# Refining an antibody Fv against YehT

The target is the probable transcriptional regulatory protein YehT from Bacillota, possibly a single domain of it.

Target sequence: MNVEIFIDDQYEETTVKIYAKTYSKEIDWIKDQVLGHPQDKITAFAGDNVEILAYKDILRFYGLDNKVYLDTMKTTYTTRLRLYQLEDRLPKKQFIKISRSEIVNLDYVKSLDLSFSGTIALELKNGQVTYVSRRSLKNFKEALGL

Starting Fv: VH: QVQLQQSGPELVRPGASVKMSCKASGYTDTNYVIHWVKQRPGQALEWIGMIISVNGQATLNQKFRGKATLNVDKSSNTAYMQLSSLTSEDSAVYYCARLTIRVDYWGQGTTLTVSS VL: DIQMTQSPASLSASVGETVTITCRASENIDGYLTWYQQKQGKSPQLLVYNDGKLAEGVPSRFSGSGSGTQFSLKINSLQPEDFGGYFCQHQENNRLTFGGGTKLEVK

Predicted structure:
Amino acid sequence: MNVEIFIDDQYEETTVKIYAKTYSKEIDWIKDQVLGHPQDKITAFAGDNVEILAYKDILRFYGLDNKVYLDTMKTTYTTRLRLYQLEDRLPKKQFIKISRSEIVNLDYVKSLDLSFSGTIALELKNGQVTYVSRRSLKNFKEALGL
Amino acid sequence: QVQLQQSGPELVRPGASVKMSCKASGYTDTNYVIHWVKQRPGQALEWIGMIISVNGQATLNQKFRGKATLNVDKSSNTAYMQLSSLTSEDSAVYYCARLTIRVDYWGQGTTLTVSS
Amino acid sequence: DIQMTQSPASLSASVGETVTITCRASENIDGYLTWYQQKQGKSPQLLVYNDGKLAEGVPSRFSGSGSGTQFSLKINSLQPEDFGGYFCQHQENNRLTFGGGTKLEVK
Repeated sequence: MNVEIFIDDQYEETTVKIYAKTYSKEIDWIKDQVLGHPQDKITAFAGDNVEILAYKDILRFYGLDNKVYLDTMKTTYTTRLRLYQLEDRLPKKQFIKISRSEIVNLDYVKSLDLSFSGTIALELKNGQVTYVSRRSLKNFKEALGL
Repeated sequence: QVQLQQSGPELVRPGASVKMSCKASGYTDTNYVIHWVKQRPGQALEWIGMIISVNGQATLNQKFRGKATLNVDKSSNTAYMQLSSLTSEDSAVYYCARLTIRVDYWGQGTTLTVSS
Repeated sequence: DIQMTQSPASLSASVGETVTITCRASENIDGYLTWYQQKQGKSPQLLVYNDGKLAEGVPSRFSGSGSGTQFSLKINSLQPEDFGGYFCQHQENNRLTFGGGTKLEVK
């Protein structure tokens, strides 16, 4: 398989063209990788156990002691992905960074309190309370249409 | 109205274990977090850990790993804390608390005395 | 972990005086800080946030301020019921951190 890359200002949108003699499973695989079939799952670790979790089941990700954790309604896991990788990978309509160390799934926000100066207080559906950093306020408000 | 009722005072010998309780009443929401806090006489509050009612997941302060064990019985709305291998340093008042965005609920405290 | 250094540890004042209690964080706090009152033998009572917002039923003579690493609780025109213990609290990553406390005594 040969790959050629052309960079020029005339290209307003990144395009992938596939040239092949016949249609095959290899072409399907390449198409799926390039289009990025929604990876709505992540590998998570609970001690020695490895699980594959759907994004819809994850309340939040947070960094602590150089590790990245994630919470579900069932338990807490670790991931090998860093917060900046998660920020790039996760659906931005669903997952919002609320501080340097925390990304929250908006589907798991039970309530908000907007009356504070310099933050927004959140209650998550598992009863946890957290706060949006000053640096994250603008992006958080825009994501909620506030 | 939400109330947290803690179990009564405990007098125990060194090396023993103790289990204290924190019963929640007046809750309309079944998903809550209970924090546990230690306060020795004349000293600052010290966070022990917290437990999530919906799944029984606990997070402990590293200082209390191996000392404290947190549990919750959702059917009775009661959180439990067990302290093991007791020493005189464990003599304190222990509080349970639910800290929400603007309203805190604190138990009345359980006094633990570890005495030979 | 963030450490909270609270000062002074004890303070003597008269009714009608204005006092200030401070908490200093070991690193920049990009969230909020809460102040509590604790009478001897009683559970802590939520008082005020660092943005000045008061808990329900708290008199307006209490005010909280600060950001970053420096936070203050101010009590204007002390009343007899204001004497007791005070401490700050910060929550981050599901963890609570408490200041060392201040005992406010009548002079």

All structures and binding outcomes here are in silico predictions, not measurements. Antibody residues are marked HC (heavy chain) or LC (light chain), and unmarked residues belong to YehT. Numbering runs sequentially along each chain.

In the starting design, CDR-H1 and CDR-H2 lie against Asn126 and Gln128, with CDR-H2 extending to the stretch from Met73 to Thr76. HC Asp29 forms a salt bridge with Lys110, and HC Ile101 rests on Ala121 and Val129. LC Tyr32 meets Tyr131, while CDR-L2 covers the loop carrying Phe116 and Ser117. Each mutant is built on, and compared with, the current lead, the best design so far.

## 1. LC Asn93Asp

LC Asn93Asp is predicted to make binding weaker. The CDR-L3 asparagine only grazes Tyr62, Gly63, Leu64 and Ser101. Aspartate has a similar shape but brings a negative charge near Glu102, so repulsion is the likely cost.

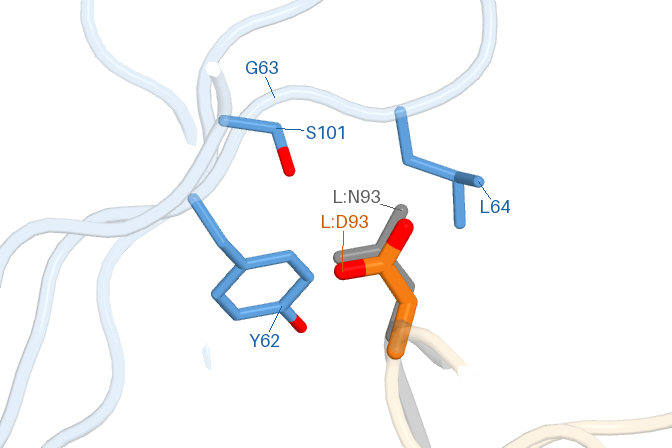
LC Asn93Asp near Tyr62, Gly63, Leu64 and Ser101, with the old side chain gray, the new one orange and target residues blue. Here and below, any dashes link polar atoms that lie close in one sampled model; the description keeps to bonds found in a majority of the models.

## 2. LC Asp51Trp

The LC Asp51Trp variant is expected to bind the target worse. In CDR-L2, aspartate lies against Phe116 and Ser117 and hydrogen-bonds to the Ser117 backbone. Tryptophan keeps no stable contact, suggesting that its bulky ring cannot replace a small hydrogen-bond acceptor here.

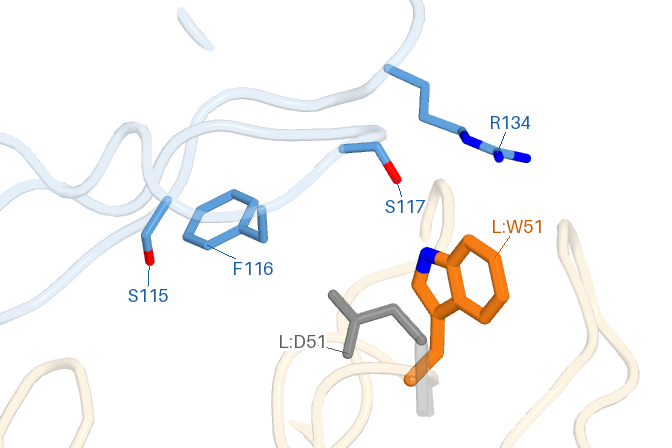
LC Asp51Trp with Ser115, Phe116, Ser117 and Arg134.

## 3. LC Asp30Gln

On this prediction, LC Asp30Gln would make binding weaker. The CDR-L1 aspartate sits against Ser133, whereas the longer glutamine only brushes Ser133 and Arg134. Losing a negative charge near that arginine may also matter.

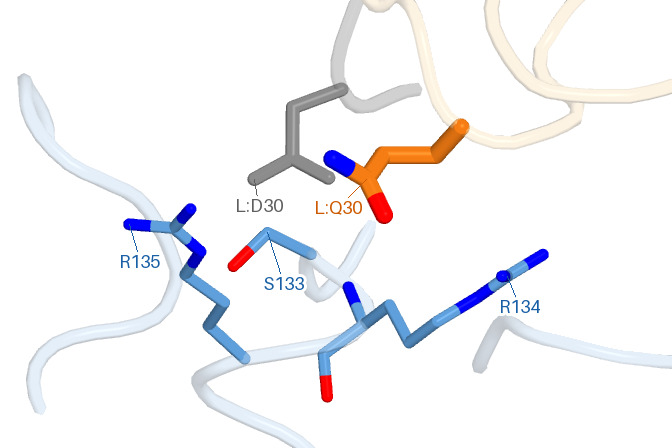
LC Asp30Gln with Ser133, Arg134 and Arg135.

## 4. HC Val54Ser + HC Thr100Phe + LC Tyr32Trp

Together, these substitutions weaken predicted binding. In CDR-H2, HC Ser54 gives up valine's packing on Met73 and Asn126, and in CDR-H3, HC Phe100 remains as peripheral as the threonine was. LC Trp32 contacts Thr119 and Tyr131 but loses tyrosine's hydrogen bond to the latter. The three effects cannot be separated, and the starting design remains the lead.

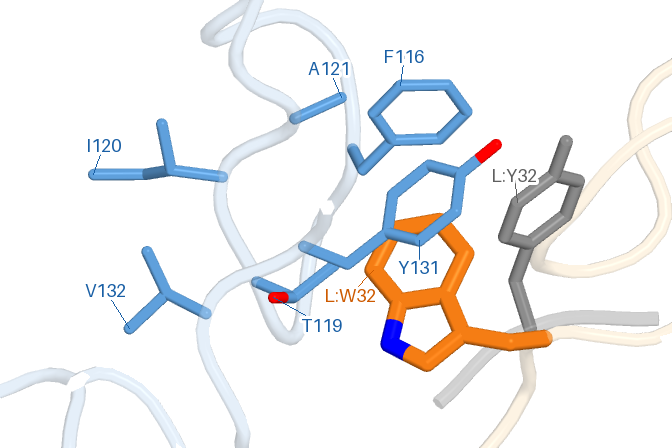
LC Tyr32Trp with Phe116, Thr119, Ala121, Tyr131 and neighboring residues.

## 5. HC Gln57His

The HC Gln57His variant is predicted to bind the target better. Glutamine touches Thr75 and Thr76, and histidine only Thr76, but nearby HC Asn55 gains hydrogen bonds to Thr76 and the Thr72 backbone. The ring may help by settling CDR-H2 into a better position. This mutant becomes the current lead.

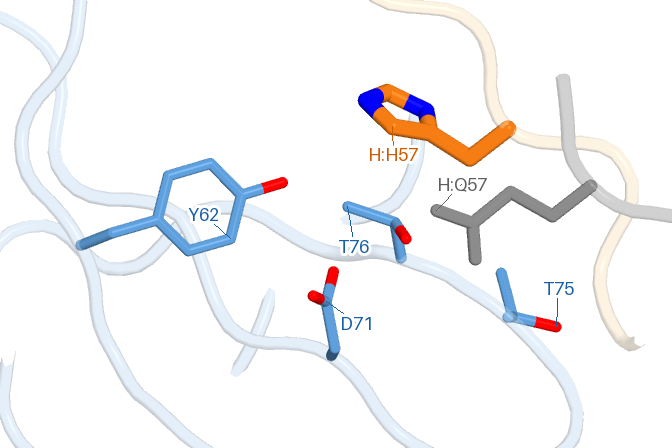
HC Gln57His with Tyr62, Asp71, Thr75 and Thr76.

## 6. HC Ile52Thr + HC Thr59Trp + LC Asp30Asn

By this prediction, the trio would make binding much weaker. HC Ile52 packs against Asn126 and Gln128, while the more polar threonine scarcely reaches Asn126. HC Trp59 makes only glancing contact, like the residue it replaces, and LC Asn30 stays on Ser133 without the charge.

Elsewhere, HC Asn55 loses its bond to Thr72, LC Asn93 its bond to Arg60, and HC Arg65 its salt bridge with the target's Asp65. The disruption is widespread and cannot be assigned to one substitution.

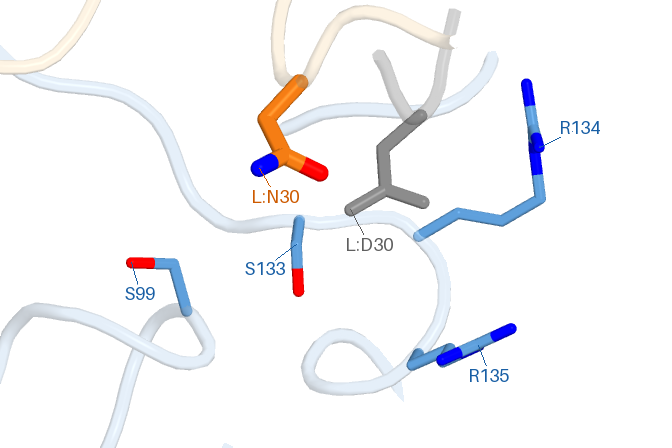
LC Asp30Asn with Ser99, Ser133, Arg134 and Arg135.

## 7. HC Ile52Val + LC Gly31Val + LC Tyr32Ile

This combination makes predicted binding stronger. HC Val52 preserves the packing on Asn126 and Gln128. In CDR-L1, LC Val31 reaches Gly118 and Thr119, where glycine had no lasting contact, and LC Ile32 takes over against Tyr131. LC Asp30 also gains a hydrogen bond to the Arg134 backbone. Two compact hydrophobic side chains plausibly fit this surface more closely, and all three substitutions enter the lead.

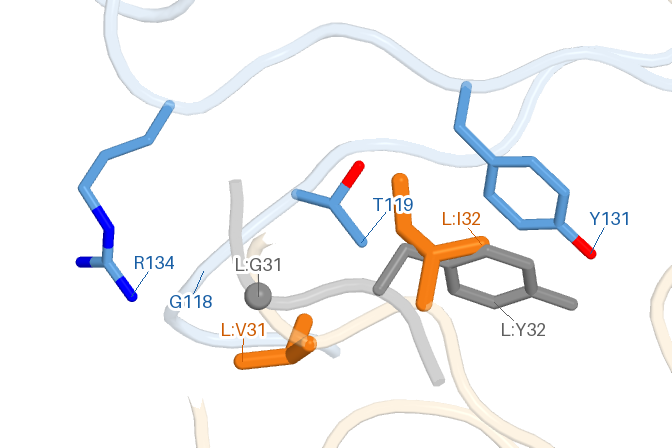
LC Gly31Val and LC Tyr32Ile with Gly118, Thr119, Tyr131 and Arg134.

## 8. LC Ile32Tyr

The LC Ile32Tyr variant is expected to bind the target far worse. Yet tyrosine retains the Tyr131 contact and adds hydrogen bonds to Thr119 and the Val132 backbone, and new salt bridges form elsewhere. LC Asn93 does let go of Arg60 and Tyr62, but the contacts do not readily explain so large a drop. This single reversion shows that, in the current lead, isoleucine is strongly favored.

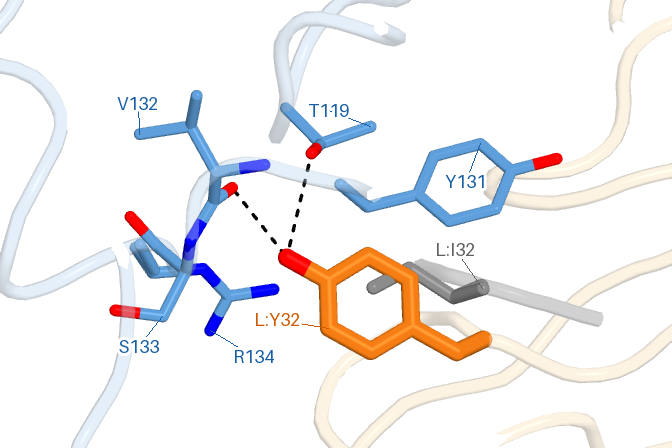
LC Ile32Tyr with Thr119, Tyr131, Val132, Ser133 and Arg134.

## 9. HC Tyr32Ile + HC Val54Asn + LC Ile32Leu

As modelled, these substitutions would make binding much weaker. HC position 32, in CDR-H1, is marginal with either residue, and LC Leu32 keeps Tyr131 while adding Thr119. HC Asn54 largely loses valine's contacts with Met73 and Asn126, and HC Val52 comes away from Asn126 and Gln128. A displaced CDR-H2 may be responsible, though no substitution is isolated.

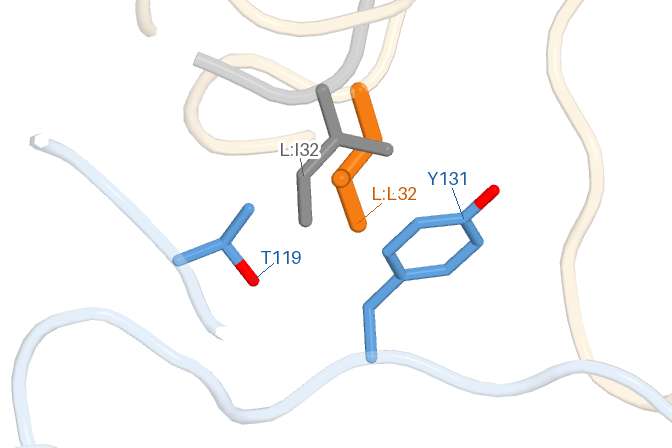
LC Ile32Leu with Thr119 and Tyr131.

## 10. LC Asp51Tyr + LC Asn94Gly

This pair makes computed binding much weaker. LC Tyr51 abandons Phe116 and the Ser117 backbone bond, merely skimming Arg134, and LC Lys53 loses its packing on the same target loop. In CDR-L3, LC Gly94 gives up asparagine's contact with Gln128. Either substitution could contribute, but the aromatic residue echoes the tryptophan of mutant 2.

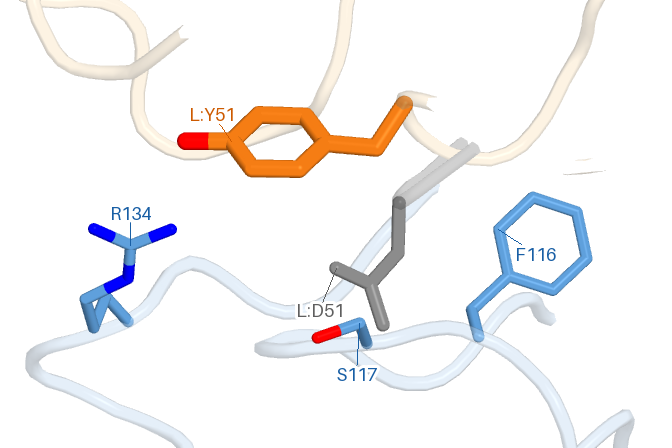
LC Asp51Tyr with Phe116, Ser117 and Arg134.

## 11. HC Asp29Asn + LC Asn50His + LC Asp51Glu

This variant is predicted to bind the target about as well as the lead. HC Asn29 sheds both the Lys110 salt bridge and an unfavorable approach to Glu123. LC His50 keeps Phe116 and adds packing and a hydrogen bond with Tyr131. LC Glu51 preserves the Ser117 backbone bond and adds bonds to its side chain and the Gly118 backbone. Gains and losses may cancel, and the lead is unchanged.

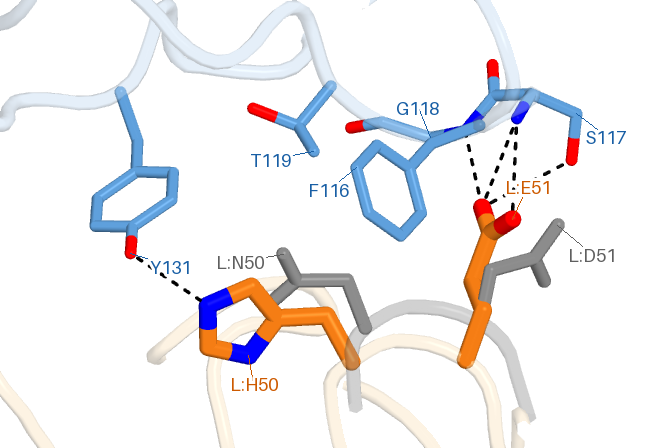
LC Asn50His and LC Asp51Glu with Phe116, Ser117, Gly118, Thr119 and Tyr131.

## 12. HC Val54Ser + LC Arg95Leu

On this prediction, the pair would make binding stronger. HC Ser54 retains Met73 but not Asn126, and LC Leu95 in CDR-L3 touches Leu64 more lightly than arginine did. The contacts therefore do not explain the gain, although removing a charge beside hydrophobic Leu64 could help. The same serine appeared in the less favorable mutant 4, a reminder that a combination says little about each member. Both substitutions join the lead.

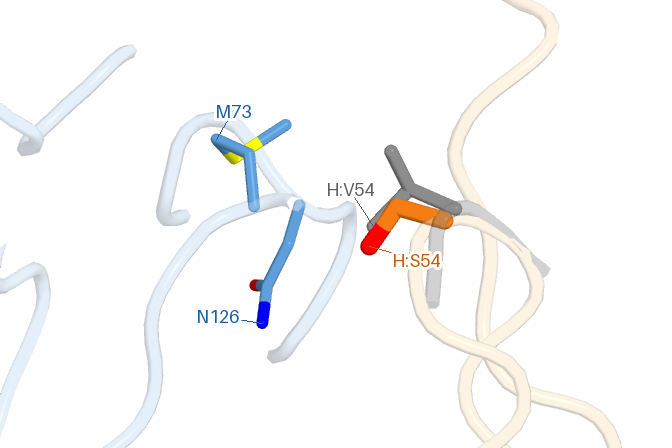
HC Val54Ser with Met73 and Asn126.

## 13. HC Val52Ile

HC Val52Ile makes essentially no difference to predicted binding. Both residues pack on Asn126 and Gln128, and new CDR-L3 hydrogen bonds to Gly63 and Gln128 bring no clear benefit. Valine stays, and the tie suggests that mutant 7 owed its gain mainly to CDR-L1.

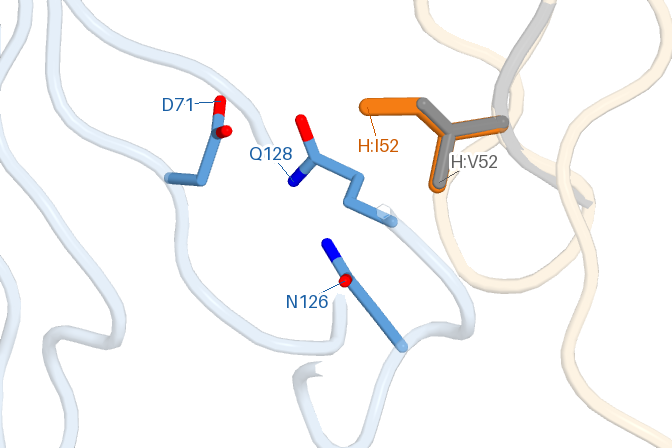
HC Val52Ile with Asp71, Asn126 and Gln128.

## 14. HC Ser54Ala

The HC Ser54Ala variant is expected to bind the target about as well. Alanine rests on Asn126 instead of Met73. The hydroxyl thus seems dispensable, though the lead keeps serine.

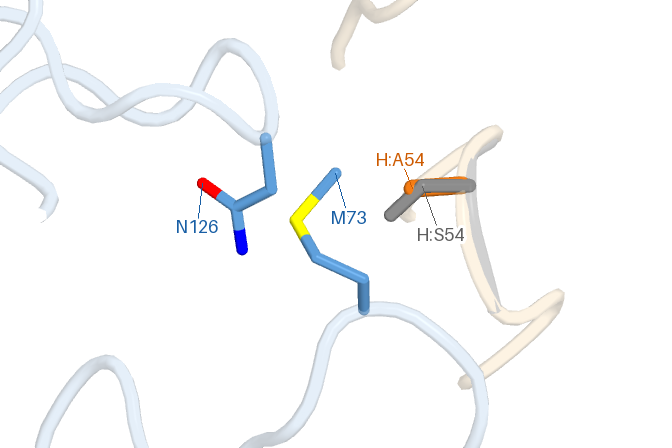
HC Ser54Ala with Met73 and Asn126.

## 15. LC Ile32Thr + LC Tyr49Val

In the model, this pair would leave binding about the same. LC Thr32 still meets Tyr131, and LC Val49, in the framework, still meets Phe116. Threonine shares isoleucine's beta-branched shape, which may matter more here than hydrophobicity. Neither substitution is carried forward.

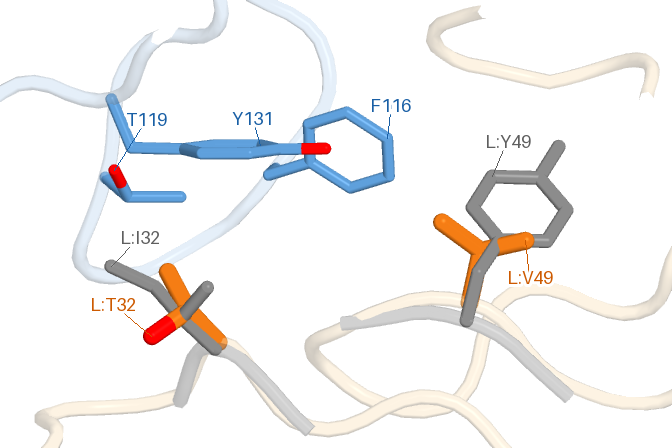
LC Ile32Thr and LC Tyr49Val with Phe116, Thr119 and Tyr131.

## The resulting design

The best design is mutant 12, carrying HC Ile52Val + HC Val54Ser + HC Gln57His + LC Gly31Val + LC Tyr32Ile + LC Arg95Leu. It is predicted to bind far better than the starting design, with a confidently modelled interface.

Final Fv: VH: QVQLQQSGPELVRPGASVKMSCKASGYTDTNYVIHWVKQRPGQALEWIGMIVSSNGHATLNQKFRGKATLNVDKSSNTAYMQLSSLTSEDSAVYYCARLTIRVDYWGQGTTLTVSS VL: DIQMTQSPASLSASVGETVTITCRASENIDVILTWYQQKQGKSPQLLVYNDGKLAEGVPSRFSGSGSGTQFSLKINSLQPEDFGGYFCQHQENNLLTFGGGTKLEVK

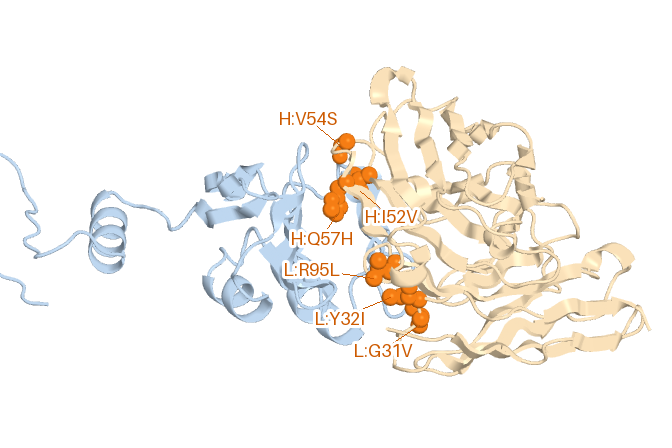
The final complex, with YehT pale blue, the Fv pale orange and side chains that differ from the start as orange spheres.

## What YehT asks of a binder

Against Thr119 and Tyr131, the predictions favor compact, beta-branched residues: LC Val31 beside LC Ile32, with threonine apparently tolerated at the latter position. At the Phe116 loop they favor an acidic residue at LC 51 that can bond to the Ser117 backbone, and near Arg134 they favor keeping LC Asp30.

In CDR-H2, they favor valine or isoleucine at HC 52 against Asn126 and Gln128, and histidine at HC 57 beside Thr76, with HC Asn55 supplying hydrogen bonds. Serine and alanine serve equally at HC 54, and the serine is favored in combination with LC Leu95. HC Ile101 on Ala121 and Val129 and the salt bridge from HC Arg102 to Asp113 also support the final interface, though neither position was varied.

The predictions argue against large aromatics at LC 51, tyrosine at LC 32 alongside LC Val31, and a negative charge at LC 93 near Glu102. Extra hydrogen bonds alone are no reliable guide to stronger predicted binding.